The target is a polymerase beta nucleotidyltransferase domain-containing protein from Bacteria candidate phyla.

Target sequence, possibly a single domain: MFSMLDRYIPQIKEVIKDFDPSLRNRYFIFGSSISKERFNDIDIGVIGANASGIRVSDLKEKIEDTTIPYFFDIIDFDSAEKSFTDYVFNNKVLWMN

Starting nanobody, numbered sequentially along the chain: QVQLQESGGGLVQAGGSLRLSCAASGTNFSILLMGWYRQAPGKEREFVAAIKGDGRAKYADSVKGRFTISRDNAKNTVYLQMNSLKPEDTAVYYCAVLGFYLGSGDLKDYWGQGTQVTVSS

Predicted complex (target, then binder):
């Protein structure tokens, strides 16, 4: 159950909207399928960053500047290897937009 | 099943210090995201601080610079050092596990019973 994380989903969506007001990119939470050592980091995938020109490091800085009680990794899926992206999408993801 | 037991609360004068402890049992403590929340009378429970297994921490704006969260993985214990206490810090303080698995129901939030902190002016 994601009861505590569920309480913060609106705040995460708000940070994304403030960061990318046009929502030209797609954003999603993934990660439970990646590593047990990273289960308390929230992984956010970004699709479209190459075309939009945004930098995922800027989103990471913005979201970590909040008081949301989680830690985040932002993954640029446009530059990720196909084997990794296929693995992620063979599992459940939570779309932010 | 995770069990959390808080201790260290009490009555303290404004400007004083207290150290809260939270002992955890029933799970692998070193992989947990641990946190402190507080609830004042008539208010909703609010975030205070969280600490990752590797020691990285986050704080609410209202406590930054005054409170320090820490953990001792060998003792399965998380601490909250509260300095420069103010009357507005008066609340019941709760230890929590802020677990997370996307699509899993195995790891859930767990709460302790709470410990009262009262800061007199």
């Amino acid at each position: 159950m994601f009861s505590m994380l569920d309480r913060y989903i609106p705040q995460i969506k708000e940070v994304i909207k403030d960061f990318d007001p046009s929502l030209r990119n797609r954003y999603f939470i993934f990660g439970s399928s990646i590593s047990k050592e990273r289960f308390n980091d929230i992984d956010i995938g970004v699709i479209g960053a190459n075309a939009s020109g945004i930098r995922v490091s800027d989103l990471k800085e913005k979201i970590e500047d909040t008081t949301i009680p989680y830690f985040f990794d932002i993954i640029d899926f446009d530059s990720a290897e196909k084997s990794f992206t296929d693995y992620v999408f063979n599992n459940k993801v939570l779309w932010m937009n | 099943q995770v069990q959390l037991q808080e201790s260290g609360g009490g009555l303290v004068q404004a400007g004083g210090s207290l150290r809260l402890s939270c002992a955890a049992s029933g799970t692998n403590f070193s992989i947990l995201l641990m946190g402190w929340y507080r609830q004042a009378p008539g208010k909703e429970r609010e975030f205070v601080a969280a600490i990752k297994g590797d020691g990285r921490a986050k704080y609410a704006d209202s406590v930054k610079g005054r409170f320090t969260i820490s953990r001792d993985n060998a003792k399965n214990t998380v601490y909250l050092q509260m300095n420069s206490l103010k009357p507005e810090d008066t609340a019941v303080y709760y230890c929590a596990v802020l677990g997370f698995y996307l699509g899993s129901g195995d790891l859930k939030d767990y709460w302790g019973q709470g410990t009262q902190v009262t800061v007199s002016s």

Every structure and binding outcome here is a computed prediction, not a measurement.

The first trial combines L33R in CDR1 with A57T in CDR2, and affinity will probably fall relative to the starting design, which remains the current lead. Binder L33 rests against target N40 and Y70. Arginine keeps these contacts, reaches F71 and hydrogen bonds to the P69 backbone, while position 57 only grazes F71 either way. However, binder Y37 loses its hydrogen bond to target Y8, and binder R56 comes near the like charge of target K60. A charge beside aromatic rings may cost more than the new bond returns.

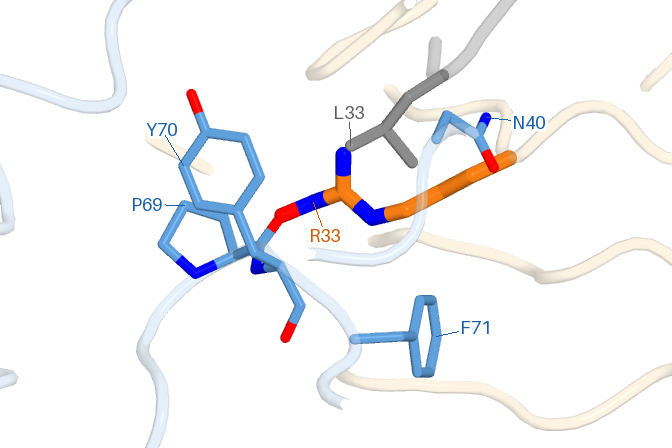
L33R near target N40, P69, Y70 and F71, with the old side chain gray, the new one orange and target residues blue. Each close-up shows one of several predicted models, with close polar atoms joined by dashes; some don't hold up in repeat predictions, and the text doesn't count them.

Next come A50M in CDR2 and Y101L in CDR3, and the prediction is reduced binding. Methionine fills out alanine's marginal contact with target P69 and extends to Y70 and F71, but leucine gives up the tyrosine's contact with target S32. The hydrogen bond to target Y8 also goes. Either crowding at 50 or the missing ring at 101 could be responsible, and neither mutation is kept.

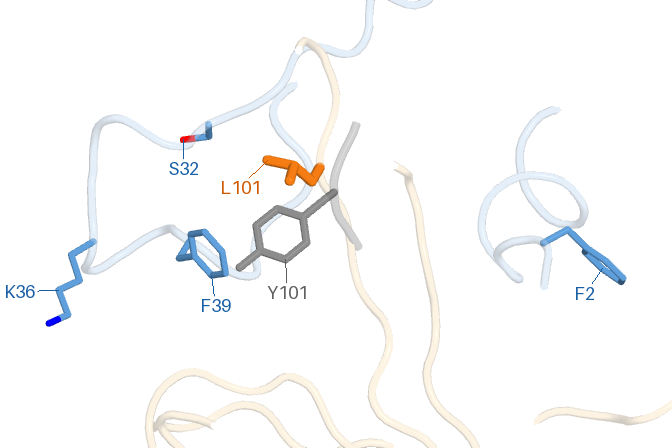
Y101L with target F2, S32, K36 and F39.

For the K52H and K58Y variant, the modelled interface binds far worse, with no reliable placement on the target. In the current lead, CDR2's K52 forms a salt bridge with target D41, while K58 lies across target P69 and F71 and hydrogen bonds to the I68 and Y70 backbone. Lysine offers a greasy stem with a flexible, charged tip, which neither ring is likely to reproduce. Both lysines stay.

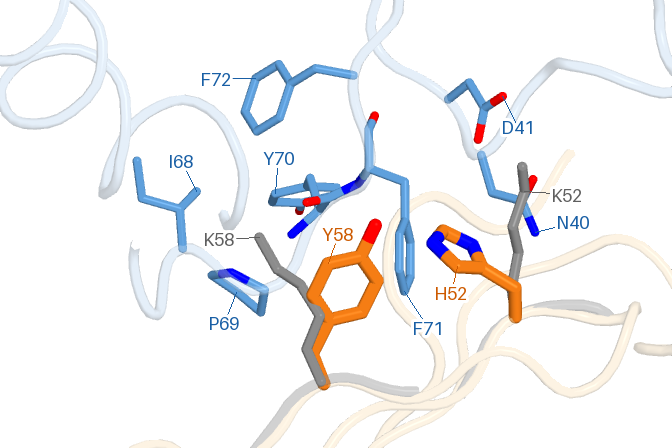
K58Y and K52H laid onto the earlier pose, with target N40, D41 and I68 through F72.

With K58S and F100L, expected affinity drops sharply, and the pair is discarded. No trustworthy complex emerges, so we have only the old contacts to reason from. Serine is probably too short to reach the target backbone as K58 does, and leucine removes the CDR3 ring that sits against target L5 and I42.

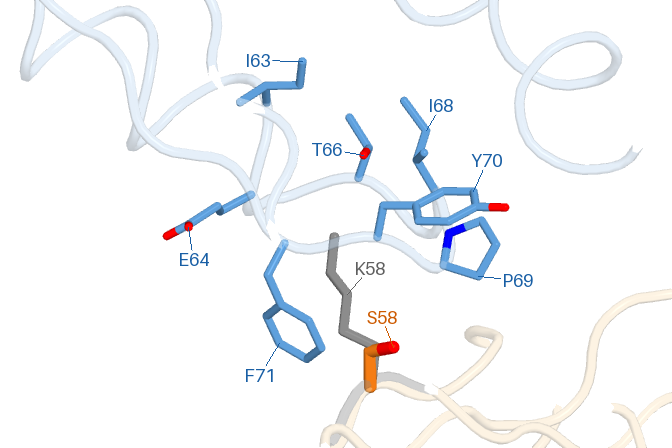
K58S laid onto the earlier pose, with target residues including I68, P69, Y70 and F71.

The next trial is K108Q in CDR3, which is predicted to enhance binding and becomes the current lead. Lysine lies against target M1, whereas glutamine only brushes it. Binder L98 picks up target P69, and binder L33 lets go of target N40. These contacts do not really explain the gain, though shedding a positive charge near the target's amino terminus may help.

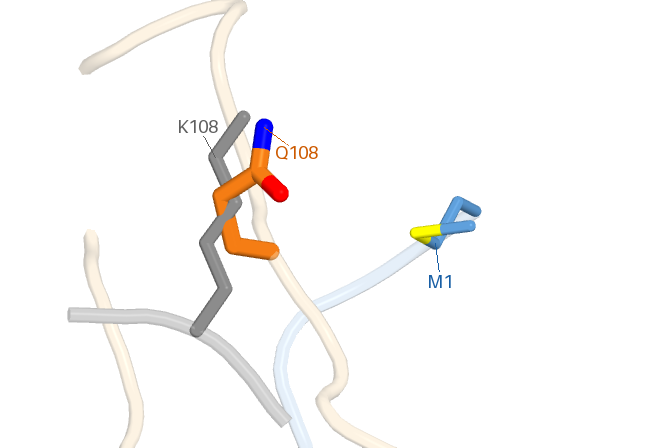
K108Q beside target M1.

For A57T alone, the interface is predicted to bind no differently, so the current lead stands. Both side chains just skim target F71, and the loss of a contact between binder I31 and target R38 has no evident cost. This suggests that L33R caused the decline in the first trial, although the background now differs by K108Q.

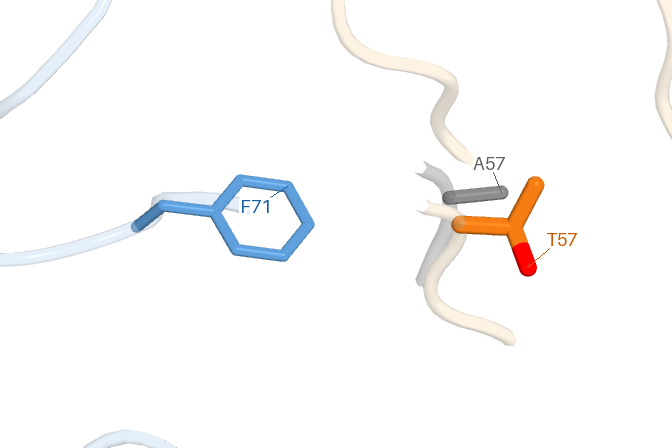
A57T beside target F71.

With A96V and Q108W, both in CDR3, affinity will probably stay put. Valine edges toward target M4, which alanine does not reach, while tryptophan loses glutamine's light touch on target M1 and finds no steady partner. Hydrophobic bulk generally pays only when it is buried, and neither mutation is carried forward.

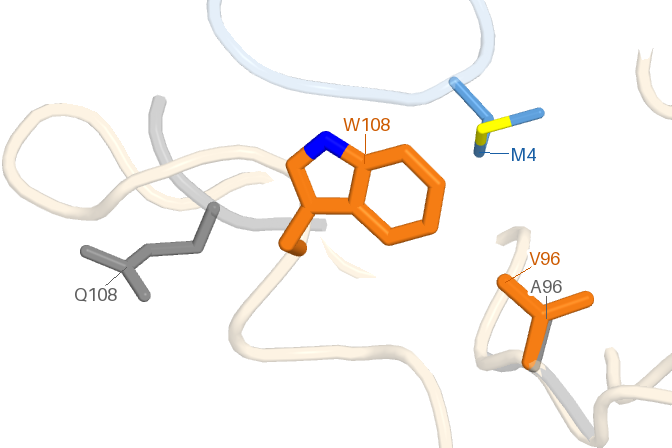
Q108W and A96V near target M4, with the old binder laid onto the new pose.

We next look at A50T with L107F, and the predicted call is stronger binding, making this the current lead. Binder T50 keeps alanine's contact with target P69 and adds a hydrogen bond to its backbone. In CDR3, L107 lies on target F2 and S3, but the pose shifts and F107 settles against target L5, I29 and I42, a hydrophobic patch formed by helix and strands. Binder Q108 and D109 gain hydrogen bonds to the target's F2 backbone, and binder Y101 reaches target G31. Both substitutions look chemically apt, but their contributions cannot be separated.

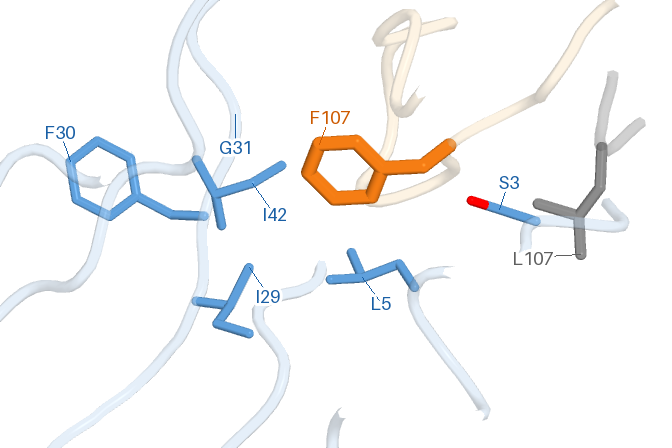
L107F with target residues including L5, I29 and I42, and the old binder laid onto the new pose.

The L33E and L102P variant is modelled to bind far worse, with no dependable docking, and is dropped. In the current lead, binder L33 sits on target Y70 and F71, while L102 in CDR3 has no steady target contact. Glutamate would put a negative charge against those rings and near target D41, though proline could also distort CDR3.

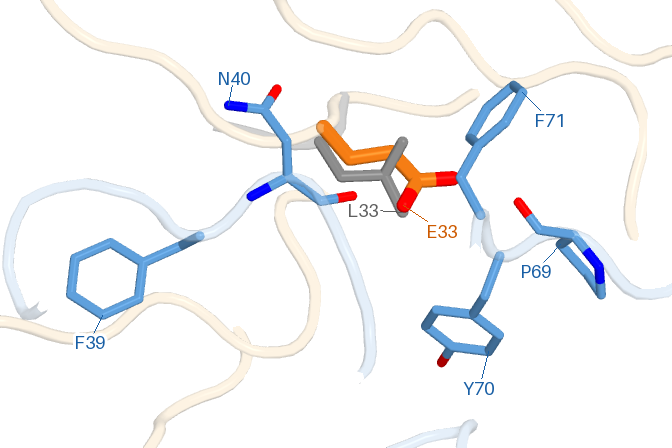
L33E laid onto the earlier pose, with target F39, N40, P69, Y70 and F71.

With L33P alone, a large decrease in affinity is expected, and the binding mode becomes uncertain. Proline probably cannot cover target Y70 and F71 as leucine does, and its constrained backbone may reshape CDR1. Leucine stays.

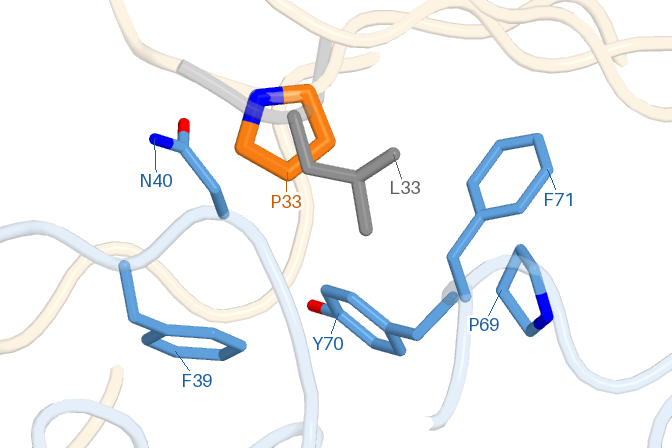
L33P with target F39, N40, P69, Y70 and F71.

The next mutation is D109N in CDR3, predicted to reduce binding. Binder D109 hydrogen bonds to target S3 and the M4 backbone, and pairs its own backbone with that of target F2. Asparagine holds none of this. The pose shifts, binder F107 leaves target L5 and I29, and binder Y101 leaves target G31. A carboxylate suits the exposed backbone amides at the start of a helix, so aspartate, which is retained, probably anchors the whole loop.

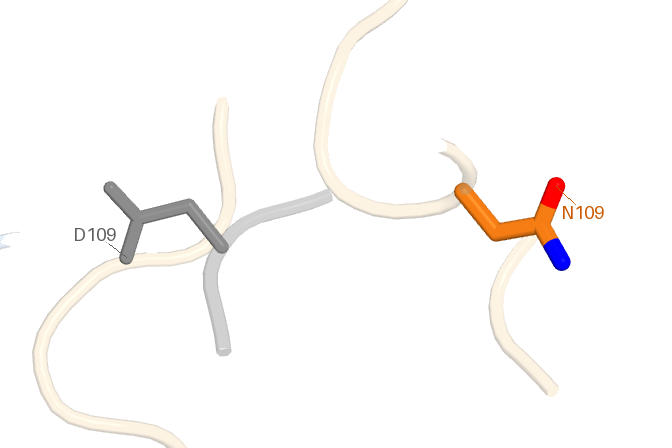
D109N, with the old binder laid onto the new pose and no target residue close enough to draw.

For L33M, the computed interface binds worse, leaving the current lead unchanged. Methionine preserves leucine's contacts with target Y70 and F71 and extends to D41, while binder Y37 loses its bond to target Y8. Hydrophobicity alone seems insufficient, and leucine's compact, branched shape may fit better than a longer, more flexible chain.

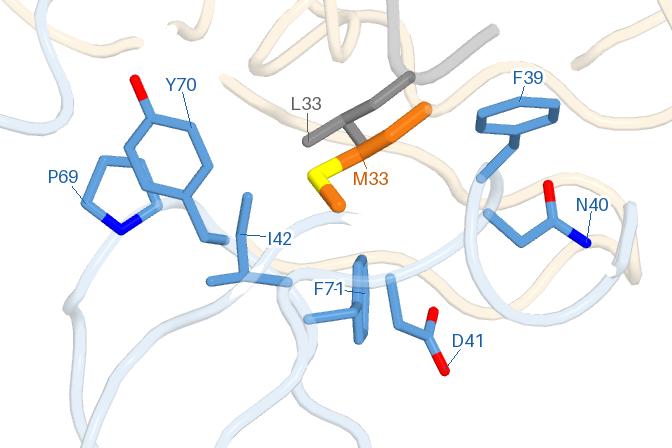
L33M with target residues including D41, Y70 and F71.

With K58D and L102A, affinity will probably fall steeply, and no convincing complex is found, so both are rejected. Binder L102 has no steady contact to lose, which points toward K58 without proving it. Aspartate cannot donate lysine's hydrogen bonds to the target's I68 and Y70 backbone, and it would bring a like charge toward target E64.

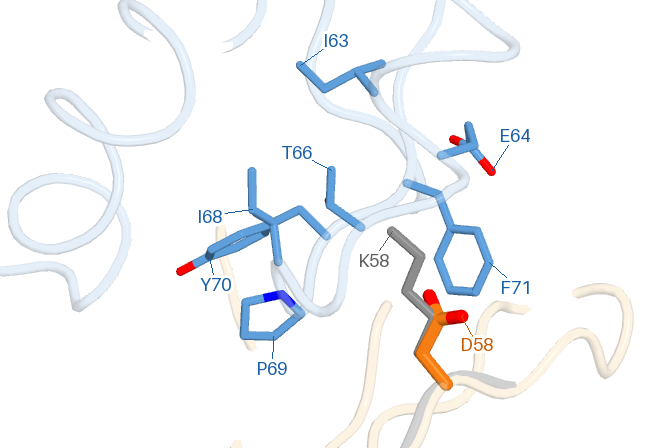
K58D laid onto the earlier pose, with target residues including E64, I68, P69, Y70 and F71.

The following trial pairs T50I with F107V, and the prediction is weaker binding. Isoleucine spreads over target P69, Y70 and F71 but lacks threonine's hydroxyl for the P69 backbone. Valine withdraws from target L5, I29 and I42 and only skims F2 and S3, while binder Q108 loses its bond to target F2. Either loss could explain the decline, and the current lead keeps T50 and F107.

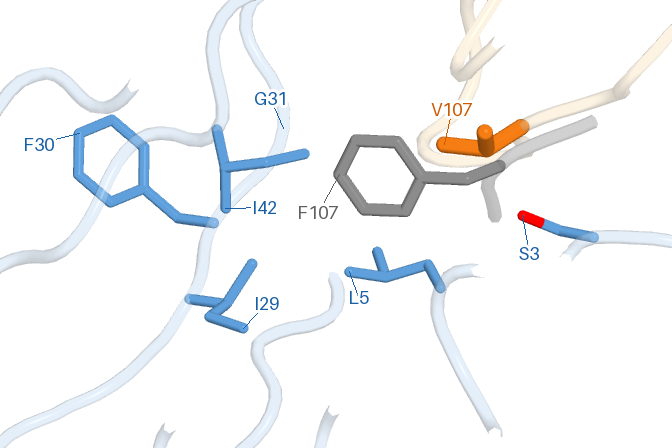
F107V with target residues including S3, L5, I29 and I42.

For L33S with K58S, modelled binding is far worse, with no well-supported orientation, and neither is adopted. Both original side chains lie against the target's P69 to F71 stretch. Small polar serines would presumably leave that surface uncovered and forfeit lysine's hydrogen bonds.

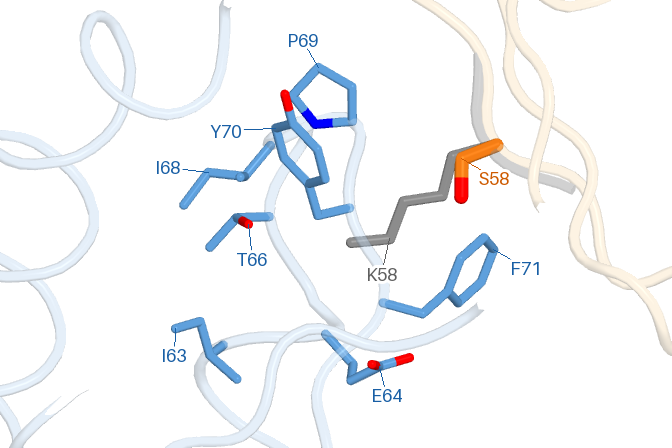
K58S laid onto the earlier pose, with target residues including E64, P69, Y70 and F71.

With R56Q in CDR2 and G99A in CDR3, affinity is expected to increase, and both are carried forward. Glutamine maintains arginine's contact with target F71, and arginine's initial salt bridge to target D41 is already absent in the current lead. Alanine turns glycine's glancing approach to target Y70 into real packing and may stiffen the loop. Binder K58 also gains packing with target Y70, and binder D106 with target F2. Either mutation could be responsible. The hydrogen bond from binder Y37 to target Y8 disappears here too, so it seems dispensable.

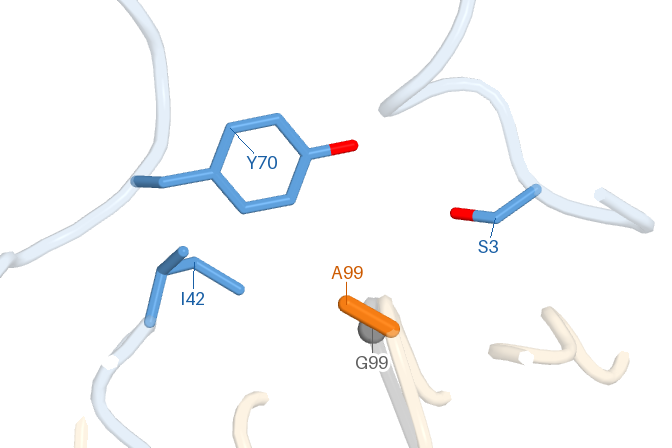
G99A with target S3, I42 and Y70.

This variant is the best overall, carrying A50T, R56Q, G99A, L107F and K108Q. It is predicted to bind far better than the starting design, through a confidently modelled interface.

Final sequence: QVQLQESGGGLVQAGGSLRLSCAASGTNFSILLMGWYRQAPGKEREFVATIKGDGQAKYADSVKGRFTISRDNAKNTVYLQMNSLKPEDTAVYYCAVLAFYLGSGDFQDYWGQGTQVTVSS

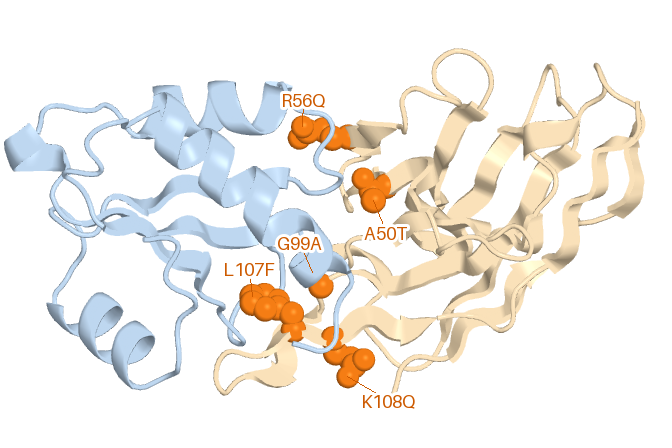
The final complex, with the target pale blue, the binder pale orange and side chains that differ from the start as orange spheres.

The predictions favor a binder that grips two regions of this target. Around target P69, Y70 and F71, they favor leucine at binder position 33 and lysine at 58 to cover the rings and reach the backbone, with lysine at 52 pairing with target D41. Threonine at 50 supplies a small hydrogen bond donor, and alanine at 99 fits against target Y70. At the target's amino terminus, they favor aspartate at 109 for S3 and M4, neutral glutamine at 108, and phenylalanine at 107 against target L5 and I29, with Y101 covering the nearby G31 to S33 loop.

The predictions argue against proline, methionine or a charge at 33, and against neutralizing 109. Replacing K58, enlarging T50 or shrinking F107 also looks unfavorable, though each is tested only alongside another mutation. Extra bulk at 57, 96 or 108 brings no predicted benefit.